Q: The target is a molybdopterin-dependent oxidoreductase from Dyella, possibly just one domain of it: MSASMLADMPHVDVTAAAHDESPSTWRGVSLVDVLLRAGVALDKPLRGRDLALFVRVTASDRYQVVFALSDLDPTLGHSQVLLVDQRNGKPLDKDGPYRLLVPGDKRPARWVRNVAFIDVVDGAAPASP

The starting design is an 80-residue minibinder: QNVLKRIFAIGPNALFIVAYYDDDGRIKYKYWVLFNIDEDGDESFARKLDREEFYEFLEELKKDDKELYEFVLEEFEKLE

A: None of these binders has been made or tested, so every structure and binding effect here is a prediction.

Q: What does I7Y, in the binder's first strand, do?

A: Predicted binding is reduced. I7 rests against target A38 and pairs its backbone with target I118, whereas the mutant has no reliable placement on the target. The tyrosine ring may be too bulky for this spot.

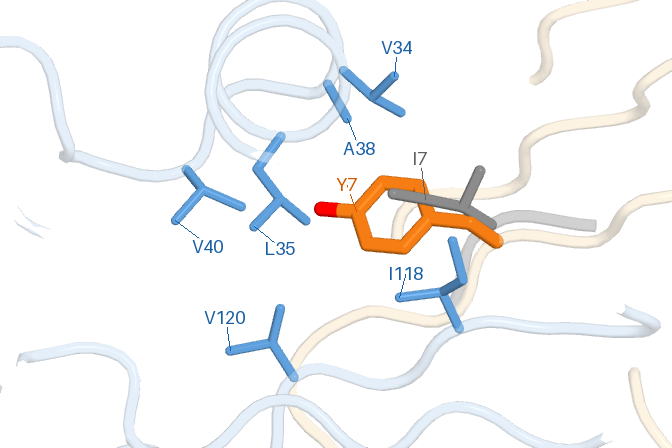
I7Y near target V34, A38 and I118, with the old side chain gray, the new one orange and target residues blue. These views use one predicted model apiece and draw its polar contacts as dashes; only those that persist from model to model count as bonds in the text.

Q: And R6W/E43R, in the first strand and a loop?

A: The pair is expected to hurt. Binder R6 lies on target F117 and forms a salt bridge with D119, which tryptophan cannot do. Replacing E43 removes a like charge near target D8, but the mutant cannot be placed with confidence, and neither substitution can be blamed individually.

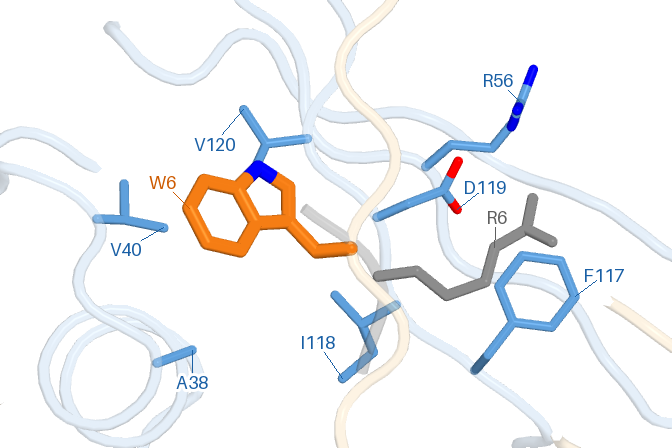
R6W beside target R56, F117 and D119.

Q: How does K5Y/L68T fare?

A: The modelled interface improves, making this the new incumbent. Y5 keeps the lysine's contacts with target G39, V40 and V120, while its side-chain hydrogen bond goes to the backbone of G39 instead of A38. A ring with a polar tip plausibly suits this largely nonpolar patch. Position 68, in the second helix, has no steady contact either way, though its share of the gain is unknown. The binder also shifts, bringing its V18 and W32 against target A38 and R37 and breaking its E74 salt bridge to R62.

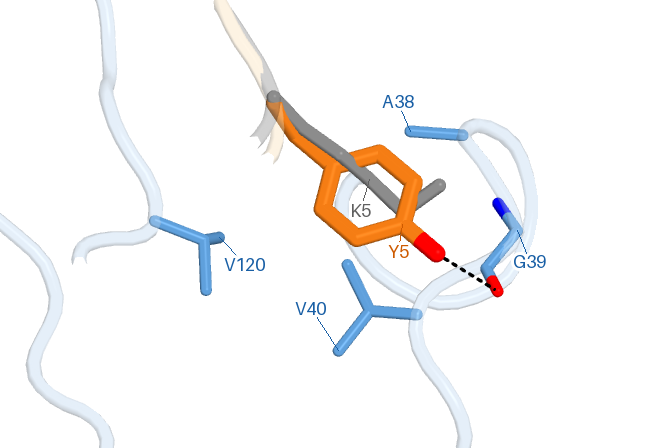
K5Y among target A38, G39, V40 and V120.

Q: What about S44M/F45I, where a loop enters the fourth strand?

A: Predicted binding is essentially unchanged, so the incumbent stays. M44 reaches target H11, which serine did not, while I45 gives up the phenylalanine's contact with target A3 and only grazes D8. These changes may cancel out or simply matter little.

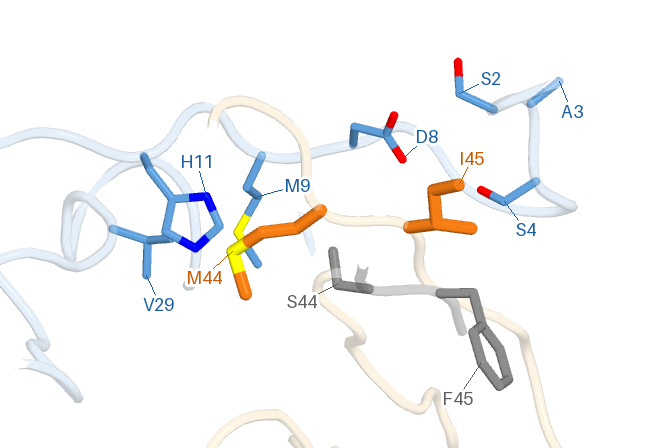
S44M/F45I near target A3, D8 and H11.

Q: What happens with F8P, in the first strand?

A: It is predicted to be severely damaging. Binder F8 lies against target F117, and with proline no dependable complex emerges. Proline removes the aromatic ring and fits poorly in a strand, so it probably disrupts the neighbouring backbone pairing too.

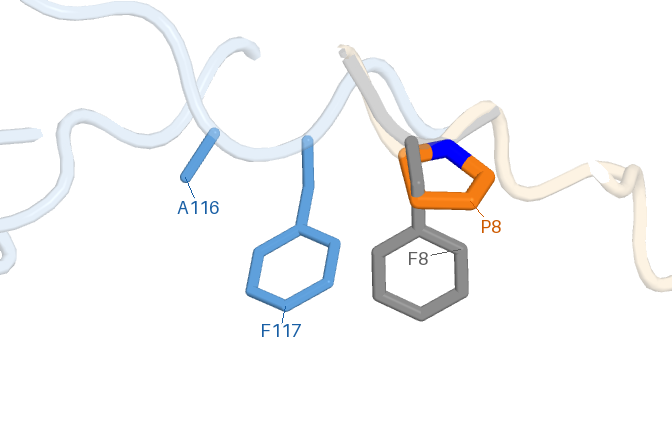
F8P next to target A116 and F117.

Q: And G11N/A14I, in the following loop and second strand?

A: They are predicted to be tolerated, with no gain, and are not kept. Like the glycine, N11 only brushes target P97 and Y98. Position 14 loses its backbone hydrogen bond to Y98, but the binder shifts and its P12 supplies one, perhaps compensating. Binder W32 also leaves target R37.

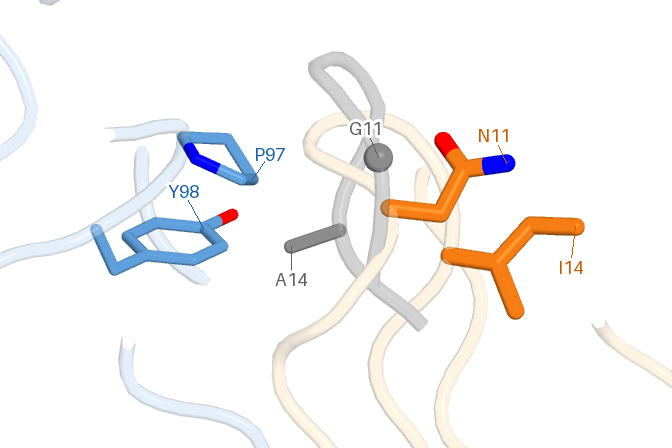
G11N/A14I near target P97 and Y98.

Q: What comes of Y5F/I7E/P12F?

A: The modelled interface deteriorates sharply, leaving the binder's position uncertain. F5 lacks the hydroxyl that bonds to target G39, and E7 puts a charge where isoleucine meets the nonpolar target V34 and A38. F12 replaces a loop proline that hardly touches target Y98. The charge is a plausible culprit, but the three are not separated.

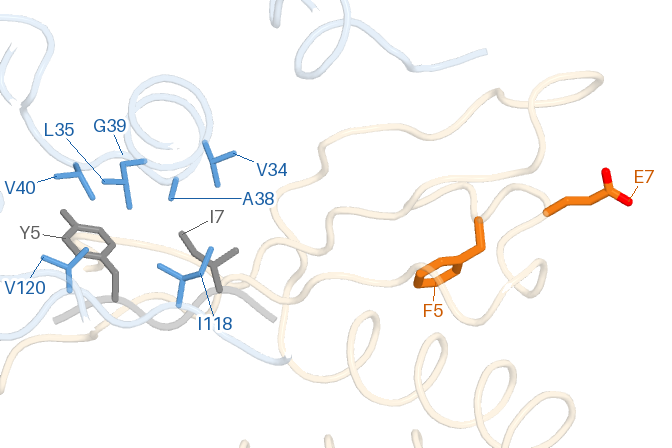
Y5F/I7E laid onto the incumbent's pose, with target V34, A38, G39 and I118.

Q: How about Y5W/I7R/F45M?

A: Predicted binding is greatly reduced, and no trustworthy arrangement is found. Tryptophan enlarges the ring beside target G39 and V40, arginine brings length and charge to the site by V34 and A38, and methionine replaces the ring touching A3. The result fits a need for a compact, nonpolar residue at binder position 7, without proving it.

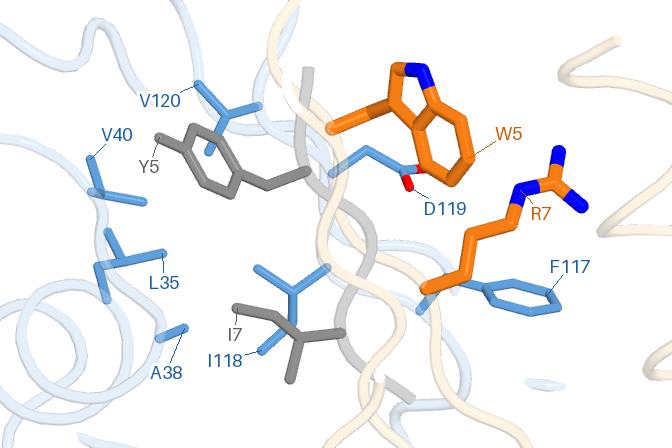
Y5W/I7R among target A38, V40, I118 and V120.

Q: What does R6W/K78W do?

A: It is expected to hurt badly. Replacing K78, in the second helix, removes a like charge near target R62, but W6 cannot keep the salt bridge to target D119, and the complex is too uncertain to read. Both R6W mutants lose ground, which points to that substitution, although it never appears alone.

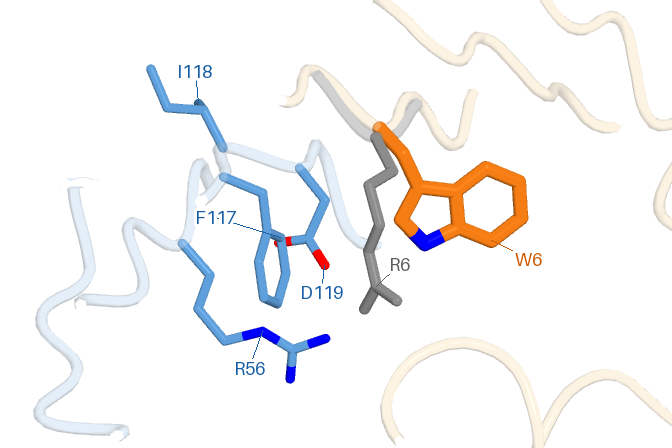
R6W with target R56, F117 and D119.

Q: What is the result of A9L/A19L/E39K?

A: Predicted binding is greatly improved, and this becomes the incumbent. In the first strand, A9 touches target Y98; leucine also reaches L83 and V115 while keeping the backbone bond to A116, apparently filling a hydrophobic hollow. L19, in the second strand, makes no steady contact, and loop residue K39 just skims target M9 and H11. As the binder shifts, its F16 and F35 take over from V18 and W32 against target A38 and R37, and F35 also meets M9. L9 is the likeliest contributor, but the gain belongs to the trio.

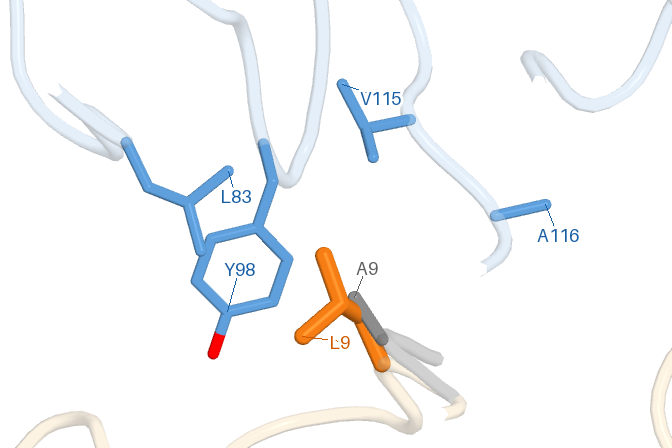
A9L among target L83, Y98, V115 and A116.

Q: And V33Y, in the third strand?

A: It is predicted to be strongly advantageous and is carried forward. Neither valine nor tyrosine has a lasting contact with the target here, although the salt bridge from binder E74 to target R62 returns. The contacts do not really explain so large a gain; an effect on the binder's own fold is one possibility.

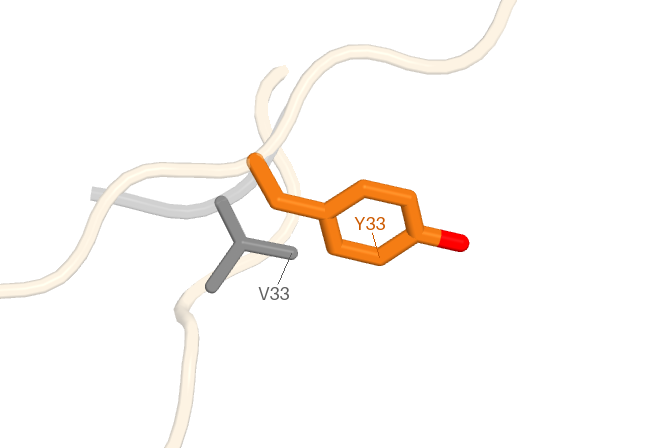
V33Y, with no target residue close enough to be drawn.

Q: What about F8L/L9F, in the first strand?

A: The modelled interface deteriorates greatly. L8 still meets target F117, and F9 adds side-chain contact with A116 and I118 to those of leucine. However, the binder moves: its Q1 and I37 leave target F54 and V29, and its G11 loses a hydrogen bond to Y98, despite new contacts at L53 and R37. F9 may overfill the hollow, or L8 may cover F117 less well.

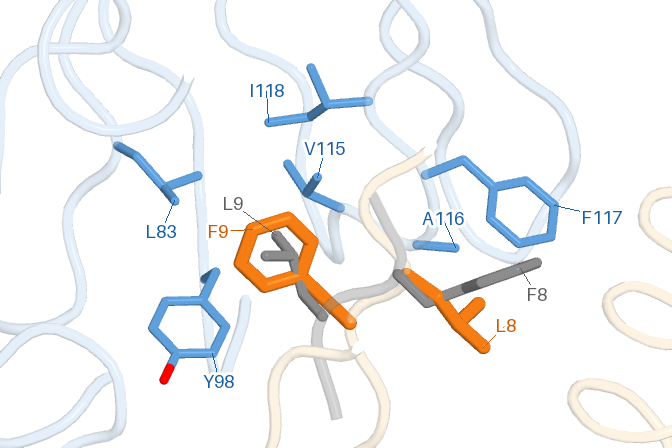
F8L/L9F against target L83, Y98, V115 and F117.

Q: How does the loop substitution D40N fare?

A: Predicted binding is about the same, and the incumbent keeps D40. Asparagine still touches target D8 and removes the pairing of like charges, so that repulsion seems to cost little.

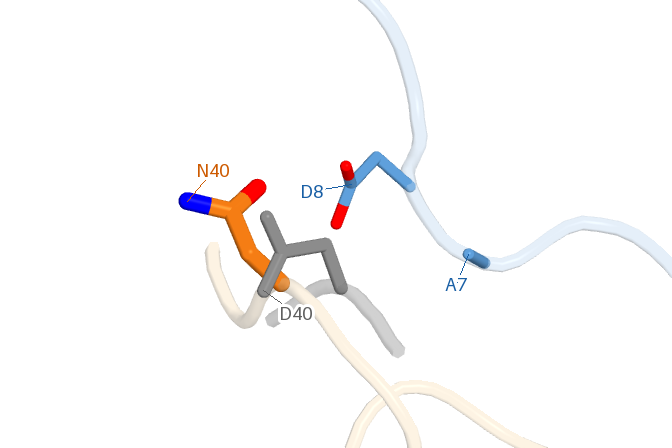
D40N beside target A7 and D8.

Q: And I7L/F45I?

A: This mutant is predicted to be very damaging. L7 keeps the backbone bond to target I118 but loses contact with A38, and binder Q1 and I37 come away from target F54 and V29. Position 45 has no steady contact before or after. Since F45I is tolerated in an earlier mutant, suspicion falls on leucine, which lacks isoleucine's branch near the backbone.

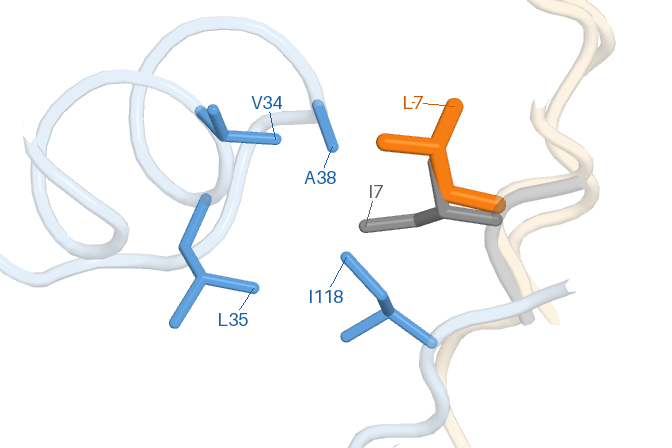
I7L near target V34, L35, A38 and I118.

Q: What happens with R6K/P12L/F35L?

A: Predicted binding is markedly reduced. K6 preserves the contact with target F117 and the salt bridge to D119, and L12 grazes Y98 as proline does. L35, in the third strand, holds target M9 and R37 but loses A38. Although binder Y5 and F16 gain contacts, Q1, N2 and V3 lose theirs with target F54, D122 and D119. Keeping that salt bridge does not appear sufficient, but the responsible substitution is unclear.

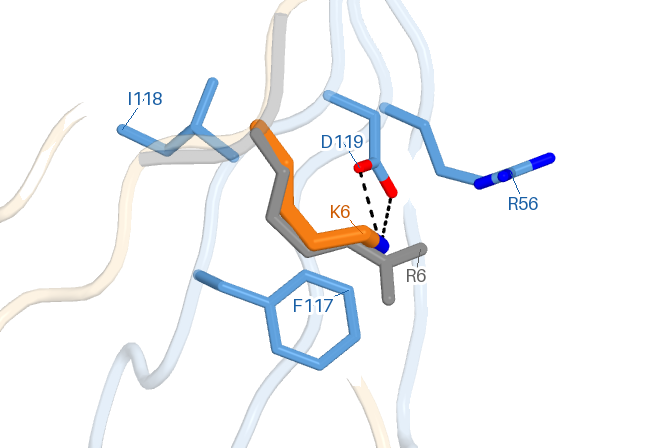
R6K beside target R56, F117 and D119.

Q: What does F16N/E67K do?

A: It is expected to help, and it replaces the incumbent. In the second strand, N16 still touches target A38 and adds a hydrogen bond to its backbone, which phenylalanine's ring cannot offer. Binder F35 also gains contact with target V34. Position 67, in the second helix, stays off the interface, so the new bond is an attractive explanation, though an indirect effect of K67 is possible.

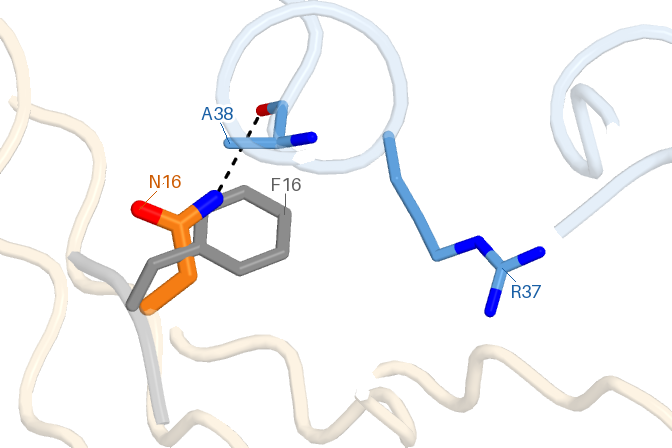
F16N next to target R37 and A38.

Q: Which design is best overall?

A: That mutant, which carries K5Y/A9L/F16N/A19L/V33Y/E39K/E67K/L68T. Its predicted binding is greatly improved over the start, and its interface is modelled with confidence.

Its sequence is: QNVLYRIFLIGPNALNIVLYYDDDGRIKYKYWYLFNIDKDGDESFARKLDREEFYEFLEELKKDDKKTYEFVLEEFEKLE

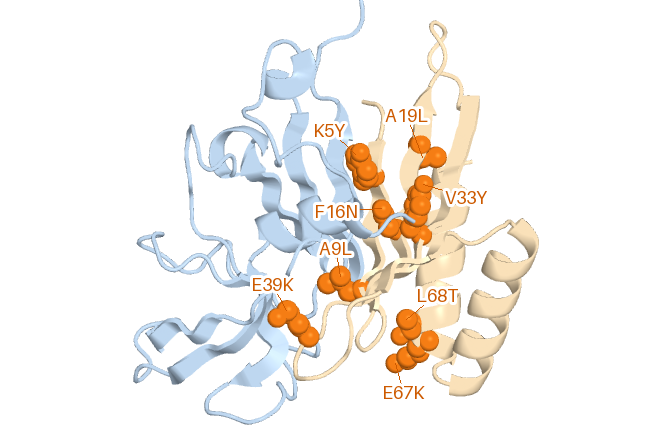
The whole final complex, with the target pale blue, the binder pale orange and side chains that differ from the start as orange spheres.

Q: What does this target want from a binder?

A: The predictions favor a strand whose backbone pairs with target A116, I118, V120 and D122. Along it, they favor binder Y5 by target G39 and V40, R6 bridging to D119, I7 against A38, aromatic F8 on F117, and medium-sized, hydrophobic L9 among L83, Y98 and V115.

Around that strand, the best model has polar N16 bonding to target A38, and F35 covering V34, R37 and A38. The binder's second helix sets F71 on target F117 and the acidic E74 and E75 against R62, while its K39 and D40 pair with target D8 and R27. Y33 is strongly favored despite lying off the interface.

The predictions argue against proline at binder position 8 and tyrosine at 7. Less certainly, because these come in combinations, they disfavor charged residues or leucine at 7, replacing R6, and phenylalanine at 9 together with leucine at 8.